User: How can an antibody grip a surface where exposed methionines, aromatic rings and strand backbone lie among acidic side chains? The target is a PqqD family protein from Bacillaceae.

Target sequence: MAIKINKHIIFHEEKNESMLINFVDNYMIGLDQVSTLIWKELMKDRDEIEIINYLAEKYQEDKKLLYKDVKEFLNDLEQAGVIKK

Starting antibody Fv: VH: QVQLVQSGAEVKKPGASVKVSCRASGYTFTMYPISWVRQAPGQGLEWMGWILPAYGKTDYSQKLQGRVTMTTDTSTNTVYMELRTLQSDDTAVYYCARLDLIYDIRTGDYYEDVWGQGTTVTVSS VL: DVVMTQSPLSLPVTLGQPASISCRSSQSLVDFFGNNMLNWFQQGPGQSPRRLIYKASTRDSGVPDRFSGSGSGTDFTLKISRVEAEDVGVYYCMQMLQPPHTFGGGTKVEIK

Structure prediction before any mutation:
């Protein structure tokens, strides 16, 4: 199931920080390190399950914990209008 | 530990220009906008404009459009505000501030505002 | 530009009594997310301003709970339930919906 990213969102990353910027609707969202990783997978057109599987394999993390984190982050982004499911 | 430190007081004649600096520390300079706000003696606060250093994107108040220019030097984490064609009613304390609302997804809150100490600019004949 | 109108301009208050400051905008301050994009700032004598309230009603960290913000759309209120001596200063509302951002004219709170 494809997740659509709001076309006005710009991703900016510098060192250990990143930000989602919408110059049209005038908002900015600061991302922590985990949220940054999830967002980078979204930009590769990966769906929720693909993101969980990739991150679990790459970082050898528990899929149940990642599922919760990924789902919460994506829900937050959807409520903010950054993505559509 | 986020800090904004401004350059010192200036005395100028009408028609001159002033360039006030604002050096940032304690955060990633390029990622956050810096606003400039001024306050004439005995008067309220007036937003002048802002700059986002990463993109050099600026927006200026309509009143000051054409007279104000904001720039950055990322090697020194410094924002500059230049106000040209000074008049006596430009006499004010000039503040730089990180005051724009940036949502922190980690905490569910917004980042705190940070203000410089202010720079007094006096325009007199 | 969004015009912000504050009242009163001067507010002498007896210690321990409530204070109420009004702010009105020339257009709705509701953003894309349904937030009321209005901030309240306090400026003590000789000091830089500091934010007290963001999004109309959310207190910043470290701000005493005697300060509260309310309102929506175009009409907003800052209340101090019991004024203390340290609350002396000038209070400003500021719309954060869109550039150019604009301040209200300020309300000077004094102890009488």

Model: It has to cover the greasy parts while accommodating the polar ones. Initially, heavy-chain loops lie across target strands from I10 to G30, while light-chain F33 meets target Y27 and A80. Numbering is sequential along each chain. All structures and binding outcomes here come from modelling, not measurement.

User: True or false: the heavy-chain R106->K variant and the starting baseline bind about equally?

Model: True, as predicted. Both positively charged side chains rest against target D32, so little changes. Arginine stays.

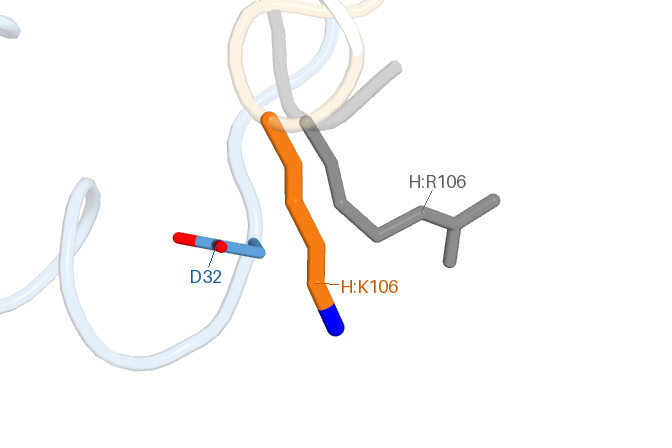
Heavy-chain R106->K beside target D32, with the old side chain gray, the new orange and the target blue. Only one of the repeated predictions is pictured each time, with dashes for its possible hydrogen bonds; the text goes by what most predictions agree on, which may be fewer bonds.

User: Does heavy-chain Y32->H improve recognition?

Model: Yes, predicted recognition improves greatly, making this the baseline. Tyrosine hydrogen-bonds to target E17 and touches M19; histidine makes no lasting contact. However, heavy-chain W50, L52 and Y55 now reach target M28, M19 and I21, respectively. Despite some losses elsewhere, the smaller ring may let the hydrophobic surfaces fit better.

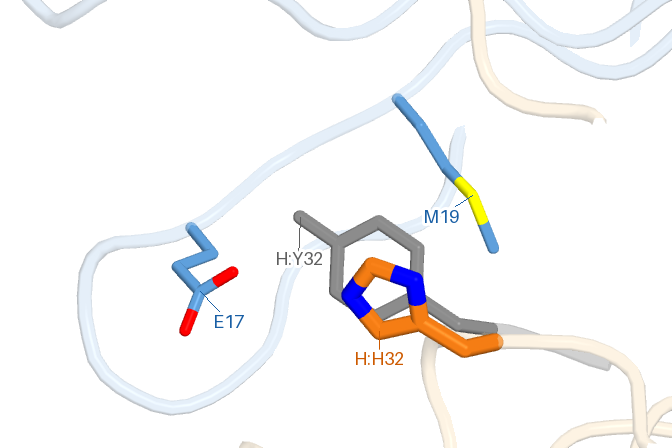
Heavy-chain Y32->H near target E17 and M19.

User: Any penalty from heavy-chain W50->Y + Y103->P?

Model: None predicted, and no bonus, so neither is kept. Tyrosine still covers target M28. Proline, lacking an amide hydrogen, loses the backbone hydrogen bond to target M28 but retains the one to G30. Gains elsewhere, including a bond from heavy-chain H32 to target E17, may compensate.

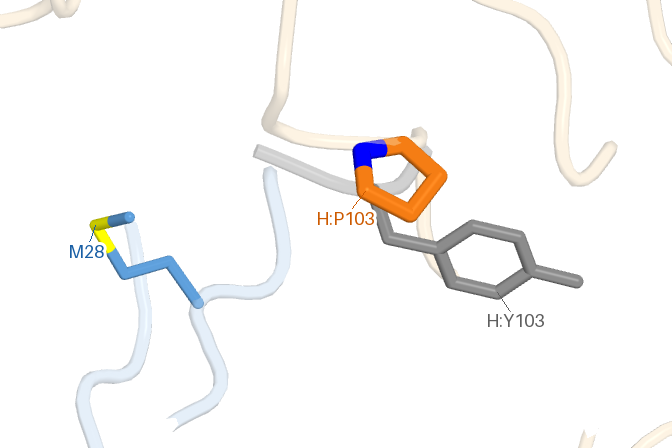
Heavy-chain Y103->P beside target M28.

User: On this baseline, is heavy-chain R106->K a gain-of-affinity mutation?

Model: No, it lowers predicted affinity. Arginine now forms a salt bridge with target D32, whereas lysine only touches it. That lost pairing may explain why a previously neutral swap costs something.

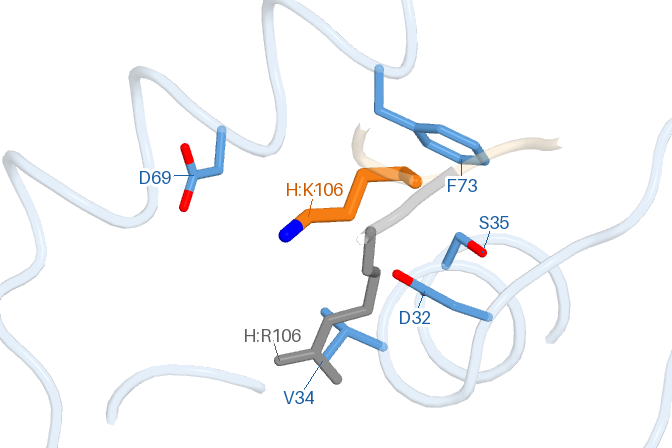
Heavy-chain R106->K near target D32 and D69, with the old binder overlaid on the new pose.

User: Does heavy-chain M31->R bind about as well as the baseline?

Model: No, predicted binding is far worse. Methionine nestles against target H12, E17, S18 and M19. Arginine yields no reliable bound structure, so its contacts are unknown; a bulky charged group may not fit here, even with acids nearby.

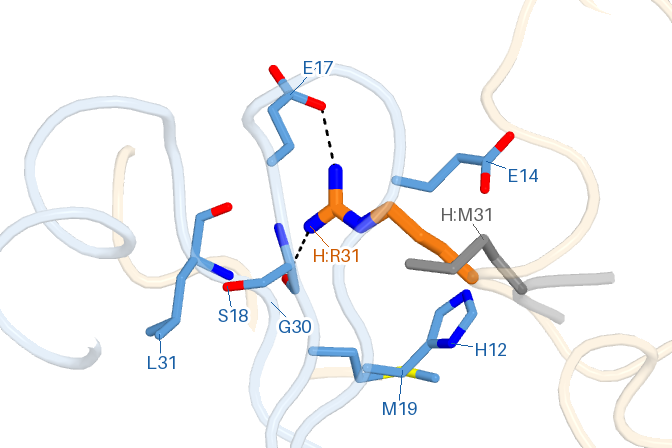
Heavy-chain M31->R amid target H12, E17, S18 and M19.

User: Is recognition better with heavy-chain L52->Q?

Model: No, it is predicted to worsen sharply. Leucine lies against target M19 and F23, and with glutamine the docking becomes uncertain. A polar amide probably suits this oily patch poorly.

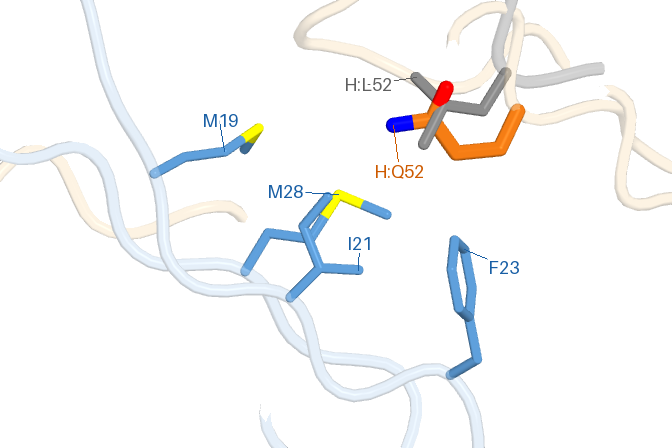
Heavy-chain L52->Q near target M19 and F23.

User: Does heavy-chain W50->E carry a binding penalty?

Model: Yes, the prediction is weaker binding. Glutamate gives up tryptophan's contact with target M28, and heavy-chain L52 loses target M19. Since tyrosine preserves the M28 contact, an aromatic face seems useful here.

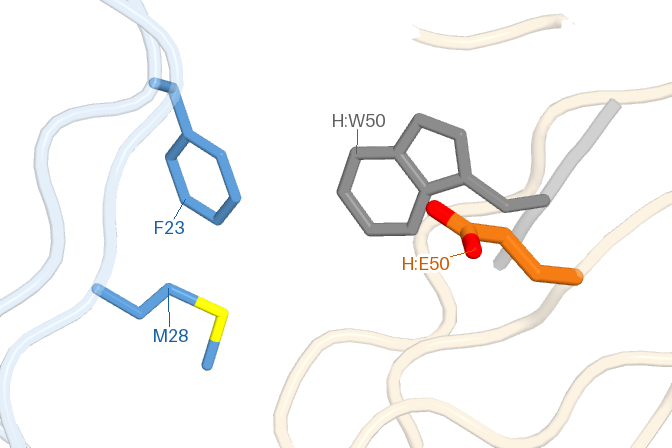
Heavy-chain W50->E near target F23 and M28.

User: Does heavy-chain M31->L raise affinity?

Model: No, computed affinity falls steeply. Leucine keeps methionine's partners and adds target E14, but heavy-chain T30, L52 and Y55 lose packing against target E14, M19 and I21, respectively. Its branching may displace neighbors that flexible methionine accommodates.

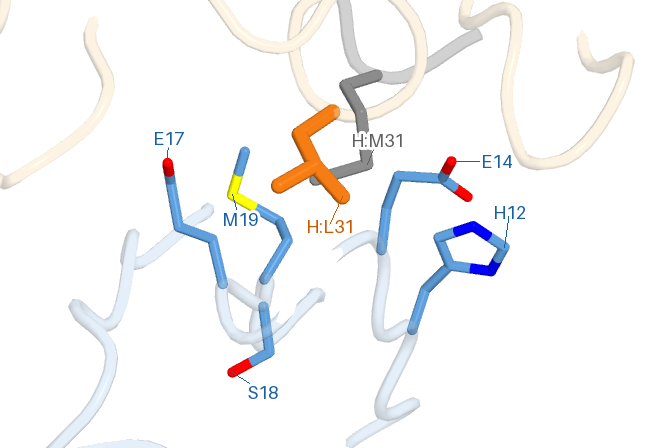
Heavy-chain M31->L among target H12, E14, E17, S18 and M19.

User: True or false: heavy-chain D100->E + Y103->G matches the baseline?

Model: False; it is expected to bind worse. Glutamate grazes target M28, where aspartate has no stable contact, and glycine loses the backbone bond to that residue. Heavy-chain D104 also approaches target D32, a likely repulsion, though heavy-chain R106 gains a salt bridge to target D69. Neither mutation can be blamed alone.

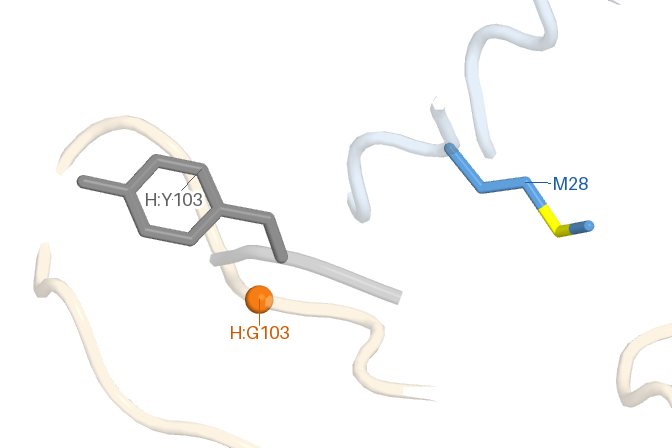
Heavy-chain Y103->G beside target M28.

User: Does heavy-chain I102->V improve recognition?

Model: No, predicted recognition is essentially unaffected. Valine, one carbon smaller, still touches target M28, suggesting that either branched side chain suffices. Isoleucine stays.

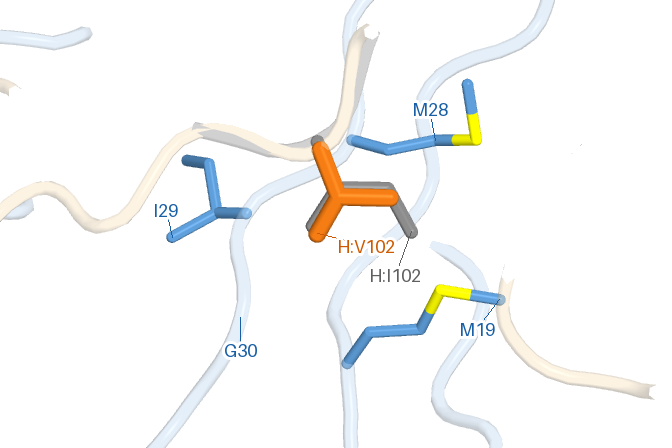
Heavy-chain I102->V near target M28 and I29.

User: Any cost to light-chain F33->Y?

Model: Yes, a large predicted one. Phenylalanine sits against target A80, while tyrosine gives no trustworthy placement. The added hydroxyl may lack room or a hydrogen-bonding partner beside the helix.

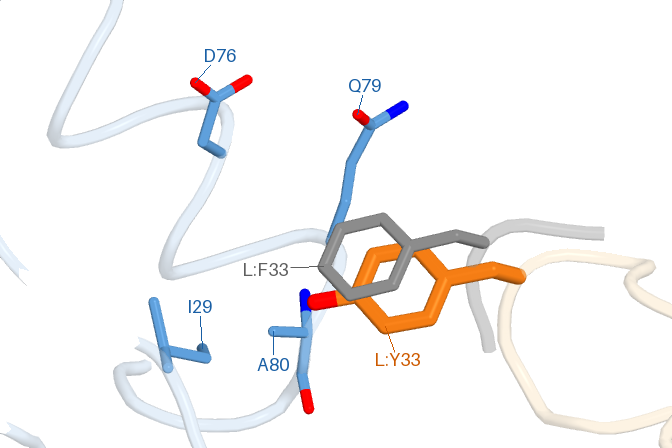
Light-chain F33->Y near target I29, D76, Q79 and A80.

User: Is light-chain F32->R a gain in affinity?

Model: Yes, predicted affinity improves, and it joins the baseline. Arginine preserves phenylalanine's packing on target Y27, adding a salt bridge to D25 and a hydrogen bond to the backbone of A80. Its long stem and charged tip apparently suit this mixed surface.

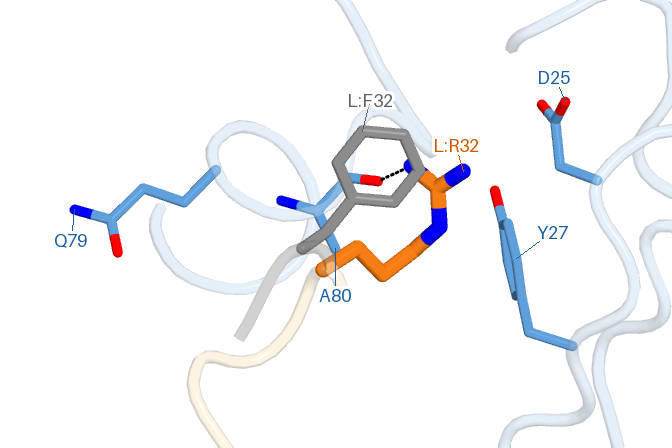
Light-chain F32->R among target D25, Y27 and A80.

User: Does light-chain H101->Y bind about equally to that baseline?

Model: No, modelled binding is worse. Neither residue holds a contact with the target, and heavy-chain R106 even gains a salt bridge to target D69. The contacts don't explain the decline.

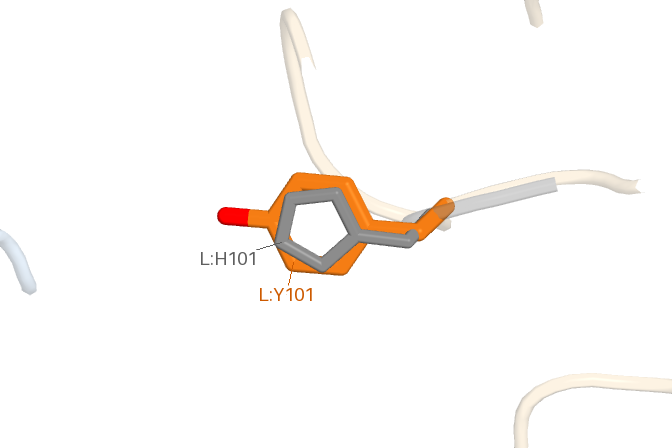
Light-chain H101->Y, with the old binder overlaid on the new pose.

User: Does light-chain N36->S help recognition?

Model: No, the prediction is about the same. Neither small polar side chain engages the target consistently, and asparagine stays.

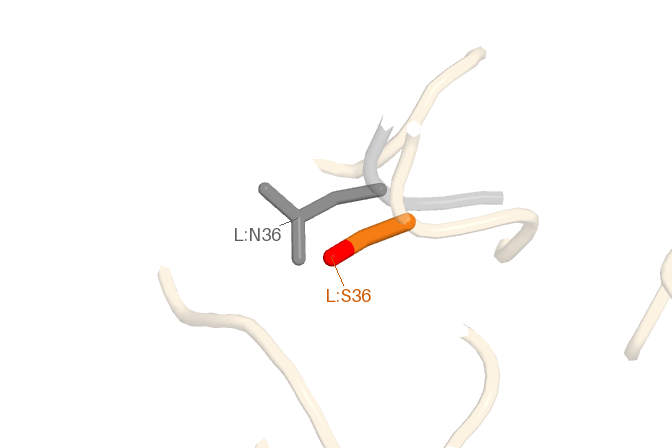
Light-chain N36->S, with no target residue nearby.

User: Is there a penalty for heavy-chain K57->M?

Model: Yes, predicted binding drops sharply. Methionine touches target F23 as lysine does, but heavy-chain M31 loses target E14 and light-chain F33 loses target Y27. Positive charge may matter here, perhaps through attraction to the aromatic ring.

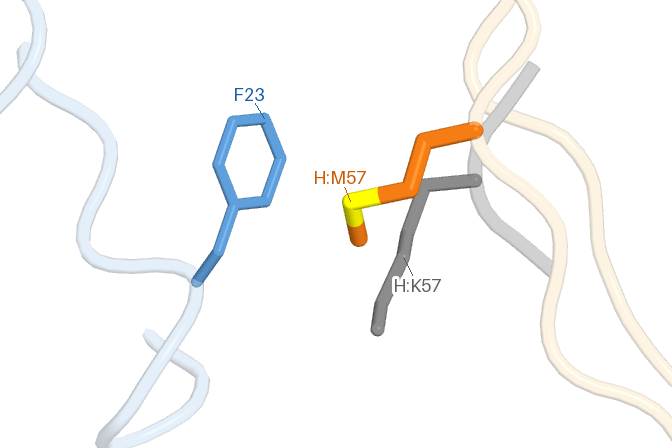
Heavy-chain K57->M beside target F23.

User: Does heavy-chain K57->R + light-chain M37->R increase affinity?

Model: Yes, computed affinity rises, and both enter the baseline. Heavy-chain R57 retains the charge and the contact with target F23; light-chain position 37 has no persistent target contact either way. Heavy-chain I105 gains a backbone bond to target G30 but loses L77, and light-chain R32 loses its salt bridge to target D25. Credit cannot be split between the mutations.

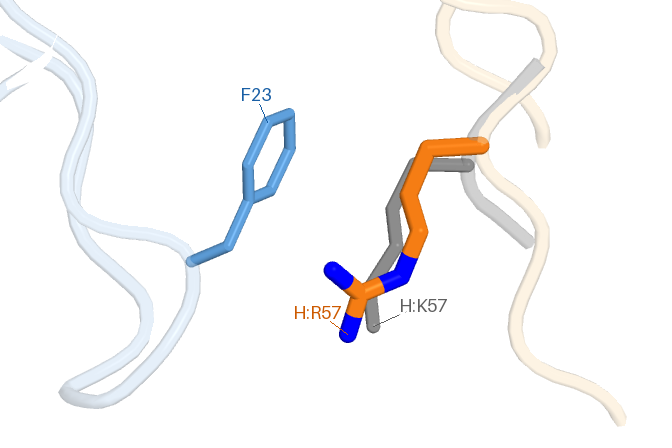
Heavy-chain K57->R beside target F23.

User: True or false: heavy-chain E112->K leaves binding about level?

Model: True, in the prediction. Neither residue engages the target, which may be why reversing the charge matters little, although heavy-chain I102 slips off target I29. Glutamate stays.

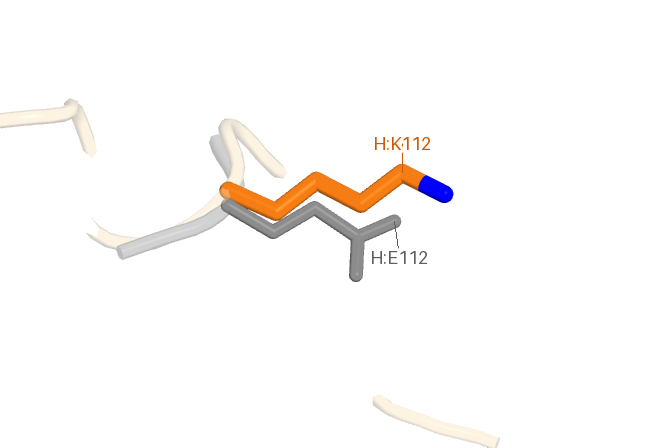
Heavy-chain E112->K, with no target residue nearby.

User: Does light-chain N36->S improve recognition on this baseline?

Model: No, predicted recognition is again unchanged. Both side chains still lack steady target contacts, so the mutation is left out.

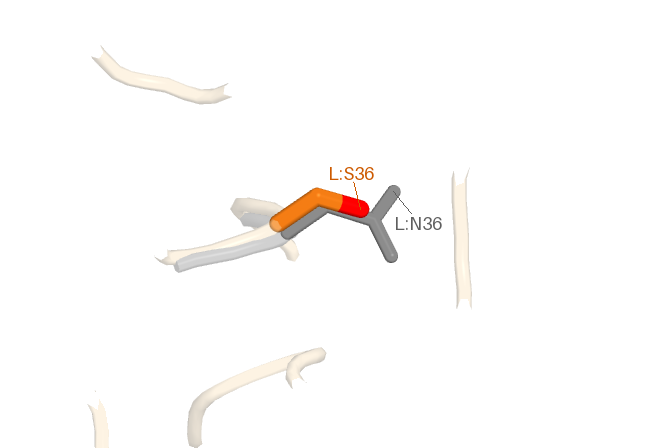
Light-chain N36->S, with no target residue close enough to draw.

User: Which design comes out best?

Model: The one carrying heavy-chain Y32->H + K57->R and light-chain F32->R + M37->R. It is predicted to bind far better than the start, with a confidently modelled interface.

Final sequence: VH: QVQLVQSGAEVKKPGASVKVSCRASGYTFTMHPISWVRQAPGQGLEWMGWILPAYGRTDYSQKLQGRVTMTTDTSTNTVYMELRTLQSDDTAVYYCARLDLIYDIRTGDYYEDVWGQGTTVTVSS VL: DVVMTQSPLSLPVTLGQPASISCRSSQSLVDRFGNNRLNWFQQGPGQSPRRLIYKASTRDSGVPDRFSGSGSGTDFTLKISRVEAEDVGVYYCMQMLQPPHTFGGGTKVEIK

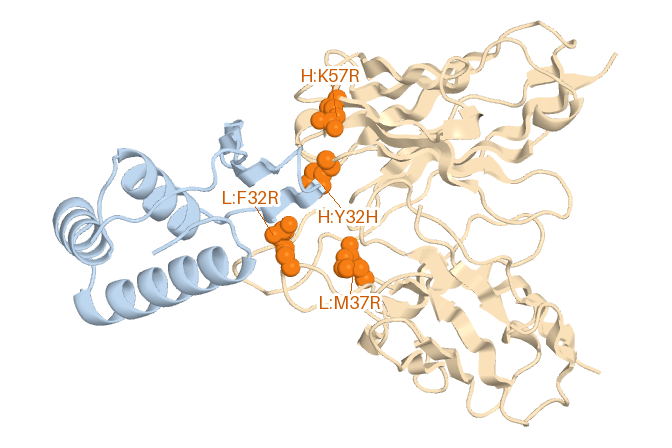
The final complex, with the target pale blue, the binder pale orange and the mutated side chains as orange spheres.

User: What does this target want from a binder?

Model: The predictions favor close-fitting nonpolar side chains over the strands: heavy-chain M31 against target H12 and M19, heavy-chain L52 against target M19 and F23, and heavy-chain Y55 across target I10, H12 and I21. Histidine is preferred to tyrosine at heavy-chain 32, and an aromatic ring to an acid at 50. Heavy-chain Y103 and I105 pair with the target backbone at M28 and G30, beside isoleucine or valine at heavy-chain 102.

They also favor positive charge at particular spots: heavy-chain 57 by target F23, heavy-chain R106 by target D32, and light-chain R32 by target Y27 and A80. Avoid arginine or leucine at heavy-chain 31, a polar amide at 52, methionine at 57, and tyrosine at light-chain 33 or 101. Even conservative swaps can carry large predicted costs where the fit appears tight.